User: How does a small protein grip a surface where greasy side chains lie among charged ones, which are costly to strip of water? My target is the NIF system FeS cluster assembly NifU C-terminal domain-containing protein from Dermabacter.

Target: MGVGSDGSPASVGPHALPDHSQRAVPSLGHATPAPTSVTGAERALRWSVQGASLPLGWEPIAEALPQLERIVAEPHGLWVWLRAGYSWRNDAEAVREGLALMIAEAAPHLAEFESQIGVDRRVEAVRLAATDVIDGDLAPYIASHGGKVHIVGVEWGDAGPVVSVEFAGACKGCELSEVTLHLRIEKALAERVPALAEVRDATPRTAPRLFQGLFRRPPVSSS

Starting minibinder: MKTEKEIRAEEISKELFDYMKENGLTIPSTMVKVFRRNNIPLDDDNHDFMKLALKKFKALIKEAQ

Structure prediction before any mutation:
Amino acid sequence: MGVGSDGSPASVGPHALPDHSQRAVPSLGHATPAPTSVTGAERALRWSVQGASLPLGWEPIAEALPQLERIVAEPHGLWVWLRAGYSWRNDAEAVREGLALMIAEAAPHLAEFESQIGVDRRVEAVRLAATDVIDGDLAPYIASHGGKVHIVGVEWGDAGPVVSVEFAGACKGCELSEVTLHLRIEKALAERVPALAEVRDATPRTAPRLFQGLFRRPPVSSS
Amino acid sequence: MKTEKEIRAEEISKELFDYMKENGLTIPSTMVKVFRRNNIPLDDDNHDFMKLALKKFKALIKEAQ
Repeated sequence: MGVGSDGSPASVGPHALPDHSQRAVPSLGHATPAPTSVTGAERALRWSVQGASLPLGWEPIAEALPQLERIVAEPHGLWVWLRAGYSWRNDAEAVREGLALMIAEAAPHLAEFESQIGVDRRVEAVRLAATDVIDGDLAPYIASHGGKVHIVGVEWGDAGPVVSVEFAGACKGCELSEVTLHLRIEKALAERVPALAEVRDATPRTAPRLFQGLFRRPPVSSS
Repeated sequence: MKTEKEIRAEEISKELFDYMKENGLTIPSTMVKVFRRNNIPLDDDNHDFMKLALKKFKALIKEAQ
């Protein structure tokens, strides 16, 4: 039962990968409903996950969970969709118990699972997380302070995922509210996706007219 | 006599104006980029400075029209 020399201390460098078999076992927290903008939202829940970091975009197959059509992991959450013929009223307790068993069995193998996840699955998981942050967690805040936010796209850049959004509905003189909203989205998304590189403002706008003749075509061709 | 806060806000507003002119960003996006580049907080505790810098930035835009 010994803890390795690199157990508890946070002094372990980024090159010293943790031994998942010696870490706290992941545990399920609370479940939240999906916002309507998530595909299949009426059959979906997200369980929060504490105690370990799950591979972003991991889609486990759990033979003991015949109720589920799909599972998608975030570092601190599990998205699940029910198959037809099941309901959260009848099946939530069994699903929670099955998910807890699944993550306990998976815990020693998370690094292996992570190495198998392609960029398309990771981008999809980031888009799902961003949708839930914007249309779920922050929806009341957005409506009360800044209007509307739309996800334009998600890509995996050199420094990690970039989520591009459009800001809409702000009134003239509301610039500081939009600054604050941008940062709140970025913070909330970074808590779910620690690898997040940026939330980028892709709102289509032109510079004030005085600039248009001089900088009509700023360079956009190279990164 | 200008305060240190006002002097700094004037400096930042000129940088905001130049950055927006070169990059074609919106006013809020320009504020995010320039404040981060200068390690200036973007939070409720720094709201008065943000408001002052924004006011001076908008004045430069208007003067250039």

Expert: It must cover nonpolar surface while leaving charges either solvated or paired. All structures and binding effects here are a prediction model's presumably reasonable guesses, not measurements. Residues numbered up to 65 are the binder's, and higher numbers are the target's. Each round mutates the template, the best design so far.

User: Binder K21 rests on target F211, and R36 forms a salt bridge with target E186. Does binding survive K21→R with R36→N intact?

Expert: No, it is predicted to weaken sharply. R21 still meets F211, but N36 only grazes L183, so the missing salt bridge is the likelier cause.

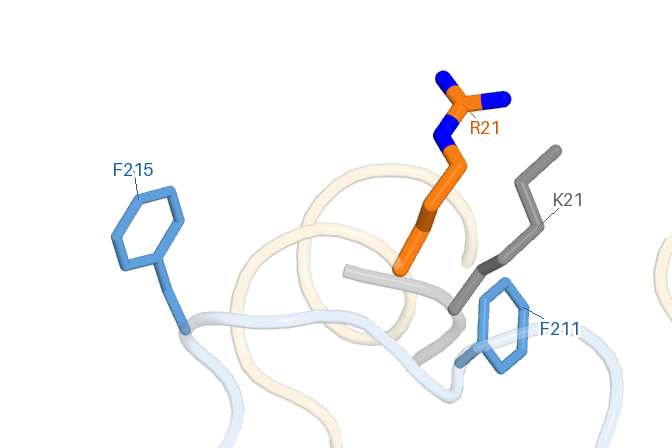
K21→R near target F211 and F215, with the old side chain gray, the new one orange and target residues blue. Dashes in these pictures mark polar contacts in a single prediction; the text follows the consensus of the predictions, so the two can differ.

User: In the second helix, P28 touches E175 and E178, and V32 touches V179. If I order P28→N with V32→M, should it bind better or worse?

Expert: Much worse, by prediction. No reliable pose emerges, so contacts cannot show which mutation is responsible.

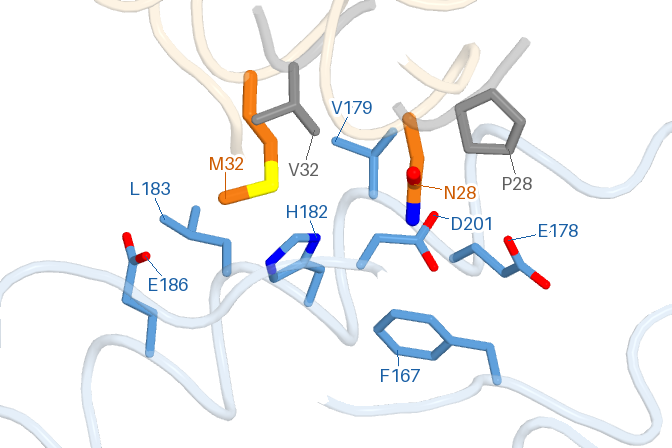
P28→N and V32→M near target E178, V179 and H182.

User: I61, in the third helix, has no stable target contact. What does I61→V do to affinity?

Expert: Nothing meaningful; predicted affinity holds steady. The pose shifts and F17 leaves F211, but V61 also lacks a steady partner, probably explaining the tolerance. The template stays.

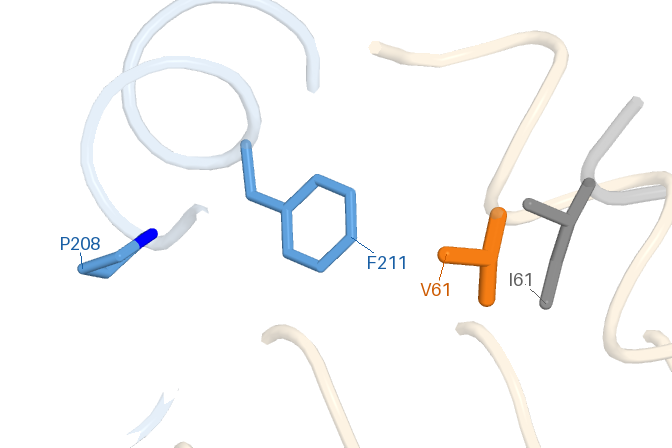
I61→V with target P208 and F211.

User: E22 brushes F215, while P28 lies against E175 and E178. Does binding survive E22→M with P28→R?

Expert: No, predicted binding falls steeply, with no dependable pose. Losing a rigid proline near the helix's start may matter, though it is not changed alone.

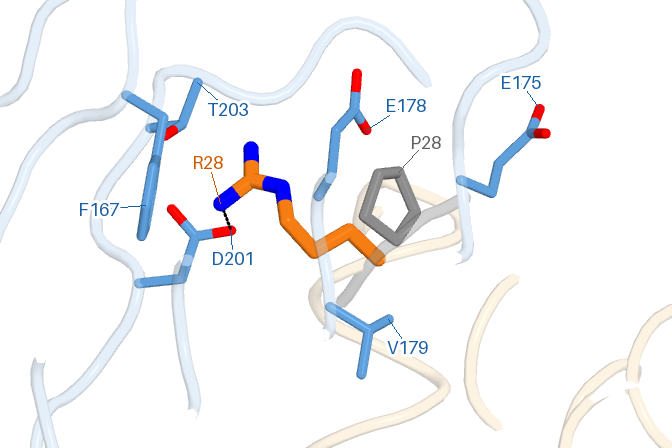
P28→R near target E175, E178 and V179.

User: S29 hydrogen-bonds to D201, and R36 pairs with E186. Is S29→R with R36→K better or worse?

Expert: Better; predicted binding improves, and this becomes the template. R29 forms a salt bridge with D201 and hydrogen-bonds to the backbone of D201 and T203, despite the nearby positive R205. K36 keeps the E186 bridge and lies against that residue. In the shifted pose, F35 meets V179 and L183 and F17 trades F211 for L214, while P28 leaves E178 and L54 loosens from E175. Arginine's reach plausibly helps, but neither mutation is isolated.

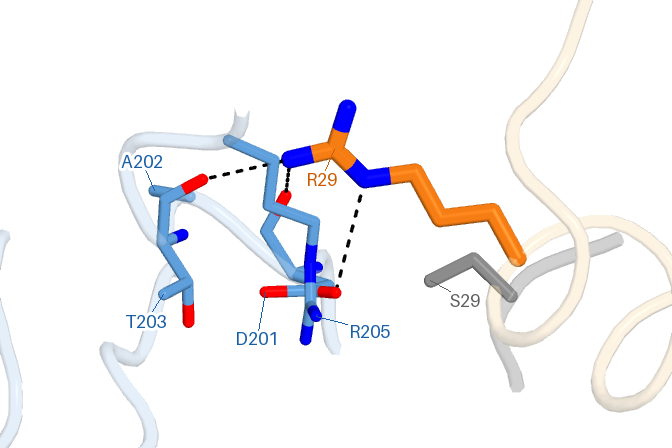
S29→R near target D201, T203 and R205.

User: K36 pairs with E186; loop residue L42 touches L183 and R184, its backbone hydrogen-bonding to R184. What do K36→N and L42→S do to affinity?

Expert: They lower it in the prediction. N36 offers E186 an uncharged hydrogen bond, S42 keeps only L183, and F17 and M31 lose L214 and L176, respectively. Weaker charge pairing and packing may both contribute.

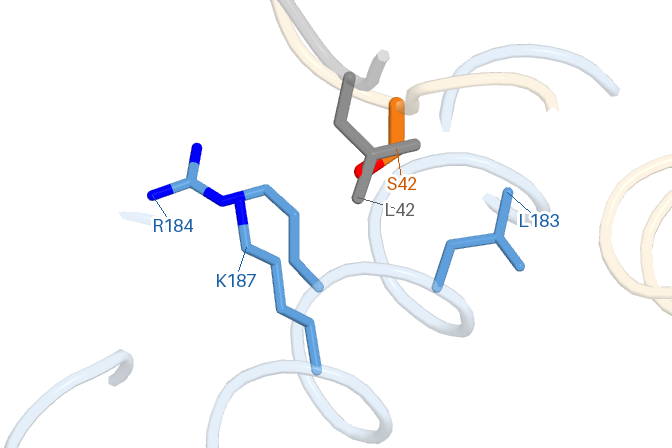
L42→S near target L183 and R184.

User: R29 holds D201 and T203, and L42 meets L183 and R184. Does binding survive R29→E with L42→G?

Expert: Yes, it is predicted to stay about the same, and the template stands. E29 faces the like charge of D201, and G42 makes only glancing contacts. The pose shifts, taking M31 off L176 but bringing F17 and K21 onto F211 and M50 onto T180, which may compensate.

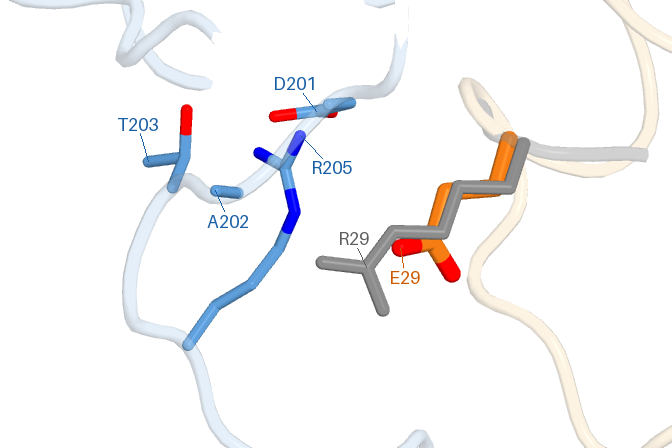
R29→E near target D201 and R205.

User: Loop residue G24 has no steady partner, and K36 bridges to E186. Would G24→K with K36→A bind better or worse?

Expert: Far worse, as modelled. K24 reaches F215 and the first helix gains contacts, but A36 scarcely reaches L183 or E186. The added packing apparently cannot replace the charge pair.

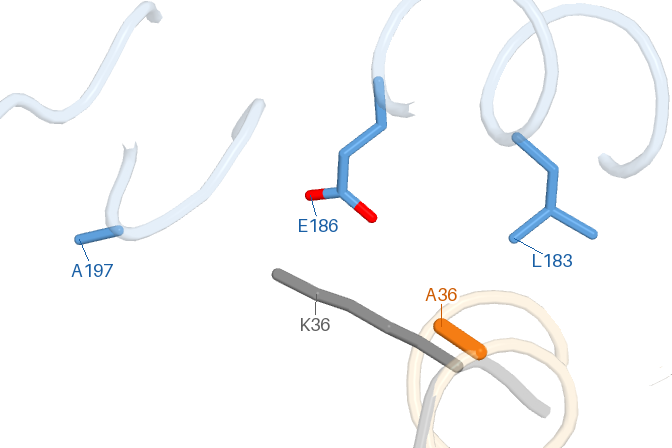
K36→A near target L183 and E186.

User: What does K36→S alone, replacing that partner of E186, do to affinity?

Expert: It greatly lowers predicted affinity. The pose is uncertain, but this single mutation shows that the lysine matters, probably because serine has neither its length nor its charge.

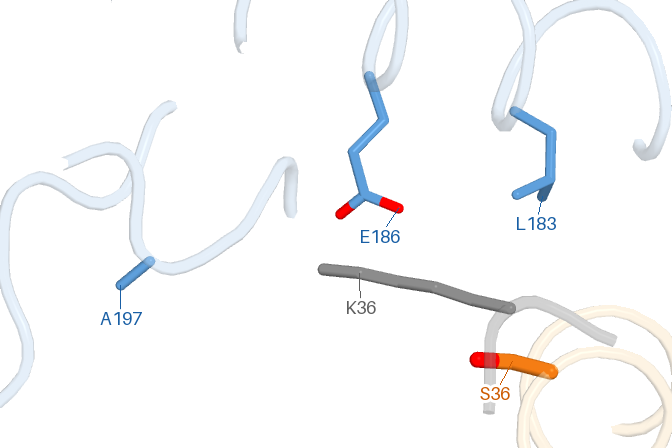
K36→S near target L183 and E186.

User: Loop residue T26 leans on R205. Does binding survive T26→D?

Expert: Yes, and it is predicted to improve, so D26 joins the template. It keeps the contact and adds a salt bridge to R205, which seems to outweigh F17 leaving L214 as the pose shifts.

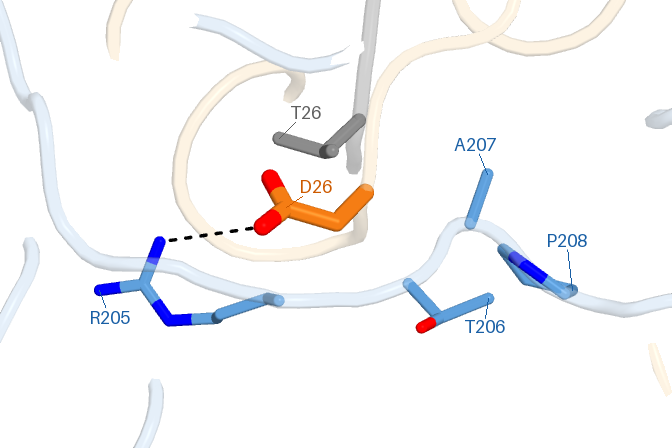
T26→D near target R205 and T206.

User: L25 skims A207 and P208, and K36 lies against E186, pairing with it. Is L25→V with K36→R a better or worse one to order?

Expert: Worse; expected binding drops heavily. R36 keeps the bridge and G24 gains a backbone hydrogen bond with A207, but the shifted pose puts D26 near the negative D201, and separates F35 from V179 and L42 from R184. Keeping the charge at 36 apparently does not guarantee the fit, though either mutation could be responsible.

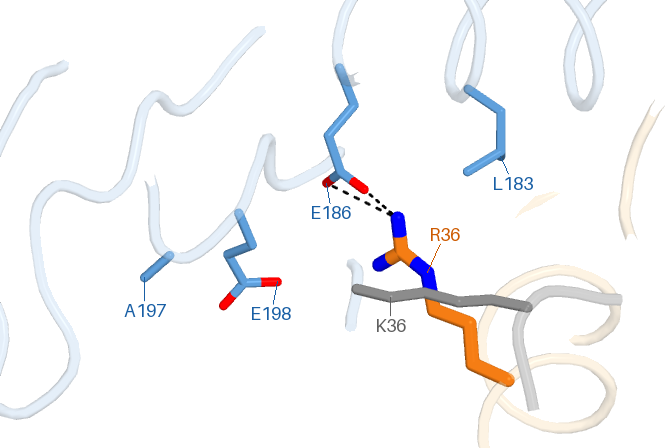
K36→R near target L183 and E186.

User: R29 grips D201 and T203, while V32 sits on V179 and H182. What do R29→K and V32→S do to affinity?

Expert: Computed affinity plunges, and no trustworthy pose remains. Lysine lacks arginine's branched hydrogen-bonding tip and serine gives up nonpolar surface, so either could hurt.

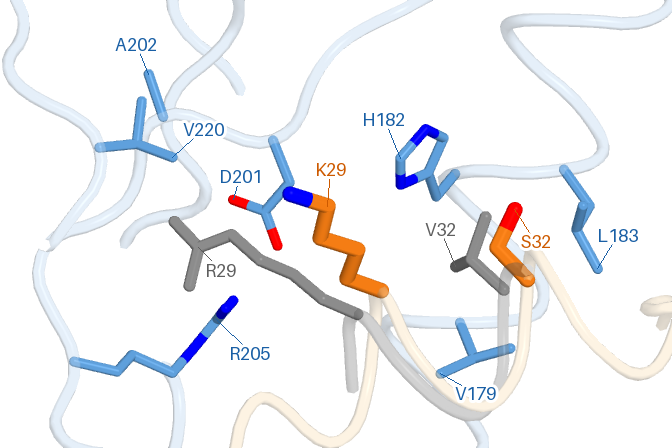
R29→K and V32→S laid onto the earlier design's pose, near target V179, H182 and D201.

User: L25 lightly touches A207 and P208, as A64 does L210. Does binding survive L25→I with A64→M?

Expert: No, it is predicted to weaken greatly. I25 meets A207, F211 and F215, and M64 meets L214. However, the binder shifts, bringing D26 near D201 and breaking the L42 backbone bond to R184, which may cost more than the packing earns.

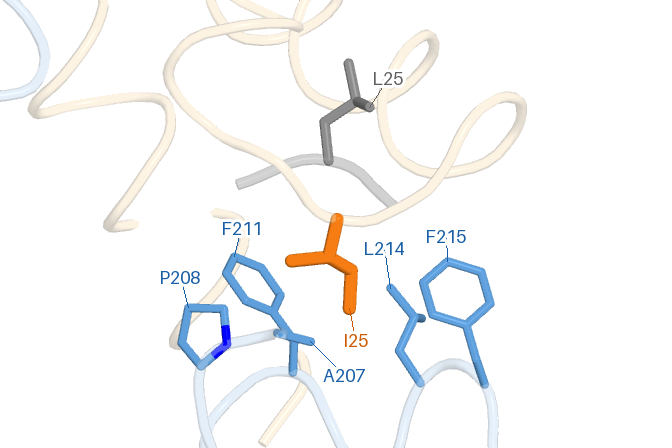
L25→I near target A207, F211 and F215.

User: P28 now rests on R205, and V32 on V179 and H182. Does P28→Y with V32→S bind better or worse?

Expert: Much worse, in the prediction. Y28 occupies the V179 and H182 patch, also touching L183 and hydrogen-bonding to E186, while S32 has no steady contact. R29 finds E198 but loses the D201 backbone, and D26 loses R205. The bulky ring may be pulling the helix out of register.

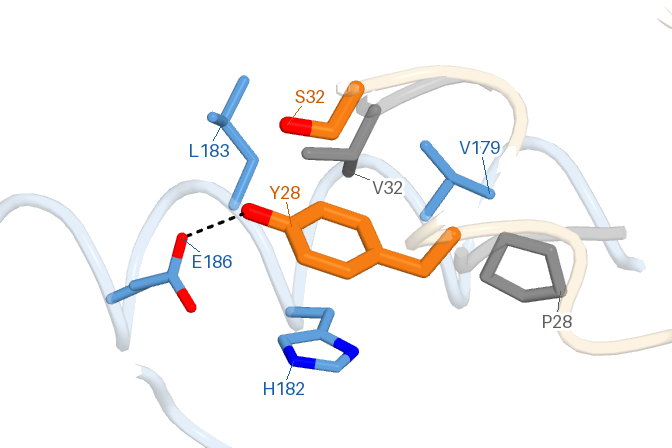
P28→Y and V32→S near target V179, H182 and E186, with the old binder laid onto the new pose.

User: R29 still bonds with D201 and T203. What does R29→E alone do to affinity?

Expert: It lowers predicted affinity sharply. E29 presses against D201, presumably turning attraction into repulsion, and the backbone bonds vanish. Its earlier tolerance comes with T26, G42 and a shifted pose, so context seems to matter.

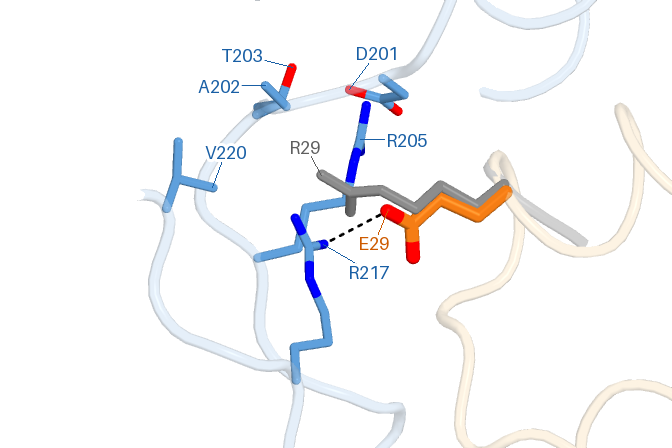
R29→E near target D201, T203 and R205.

User: Does binding survive R29→W, replacing the same partner of D201?

Expert: No, modelled binding is far weaker. W29 lies against H182 and R200, and D26 ends up near D201. Aromatic bulk seems a poor substitute for arginine's polar network.

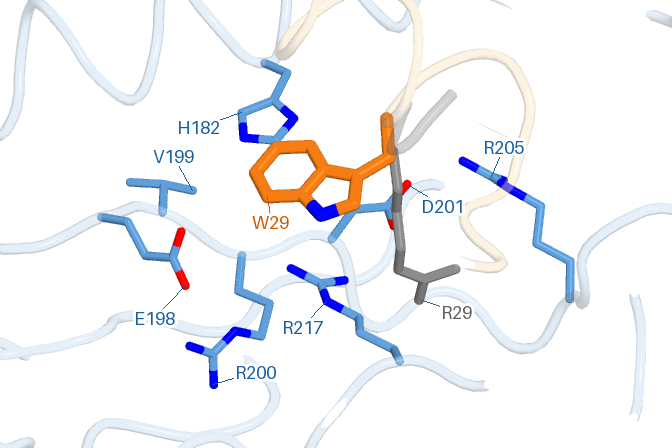
R29→W near target H182, R200 and D201.

User: D26 pairs with R205, and F35 covers V179 and L183. Would D26→E with F35→Y bind better or worse?

Expert: Neither; predicted binding is about the same, and the template stays. E26 touches R205 and T206 without the bridge, Y35 keeps only V179, M31 gains E175 and M50 loses L176. These contacts do not clearly explain the tolerance.

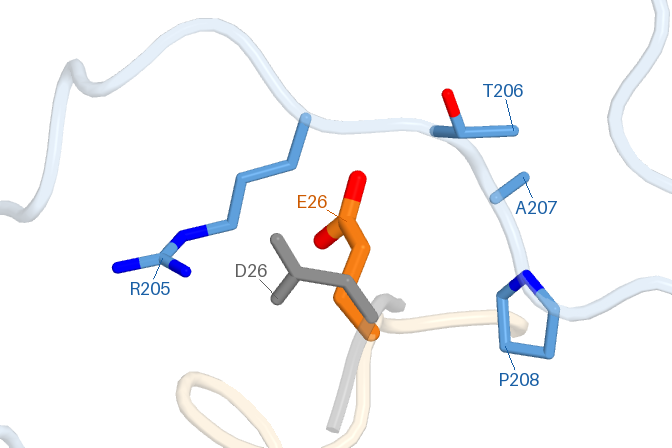
D26→E near target R205 and T206.

User: L42 meets L183 and R184, while L54, in the third helix, grazes E175 and L176. What do L42→A and L54→H do to affinity?

Expert: They raise predicted affinity, and both are carried forward. A42 fits against T180 and L183 and keeps the backbone bond to R184, while H54 hydrogen-bonds to E175. D44 gains a salt bridge with R184 and K36 reaches L183, though M31 and H47 leave L176. Alanine may let the loop settle, and histidine probably suits an acidic neighbour better than leucine, but their shares cannot be separated.

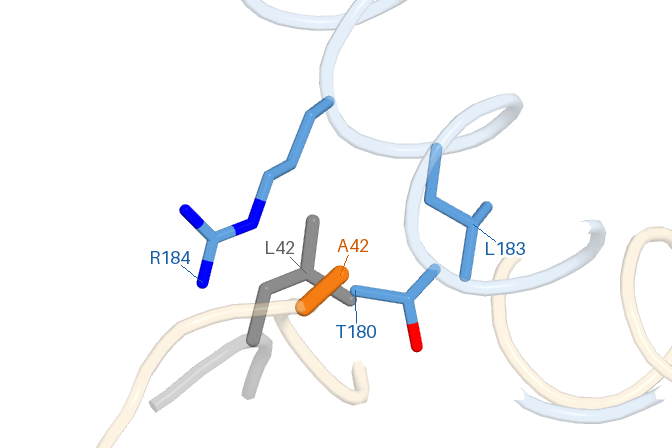
L42→A near target T180, L183 and R184.

User: Which design is best overall?

Expert: The one carrying T26→D, S29→R, R36→K, L42→A and L54→H. It is predicted to bind far better than the start, with a confidently modelled interface.

Final sequence: MKTEKEIRAEEISKELFDYMKENGLDIPRTMVKVFKRNNIPADDDNHDFMKLAHKKFKALIKEAQ

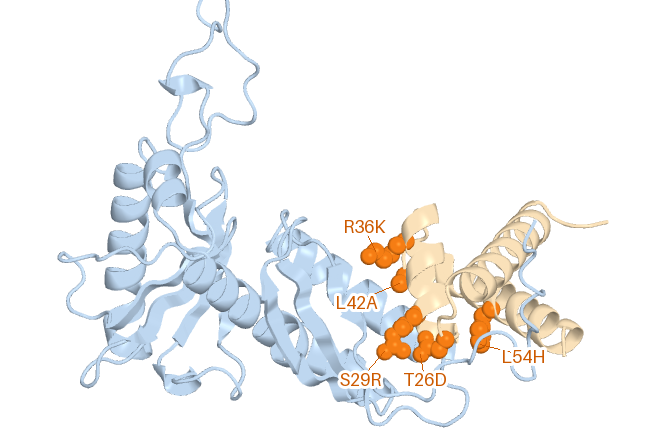
The final complex, with the target pale blue, the binder pale orange and side chains that differ from the start as orange spheres.

User: What does this target want from a binder?

Expert: The predictions favor a nonpolar centre ringed by matched charges. Binder M31, V32 and F35 cover the target helix around V179, H182 and L183, while M50 and K51 cover L176. Long positive side chains answer the acids, especially R29 at D201 and K36 at E186, along with K33 at E198 and K58 at E175. Acidic D26 and D44 meet R205 and R184. A small residue at 42 that keeps its backbone bond is favored together with a hydrogen-bonding one at 54.

They disfavor short, neutral residues at 36 and tryptophan at 29, as well as glutamate there on the D26 template. Replacing L25, P28 or V32 also fares badly, although that evidence comes only from paired mutations. Extra packing at the edge does not appear worth losing the polar anchors.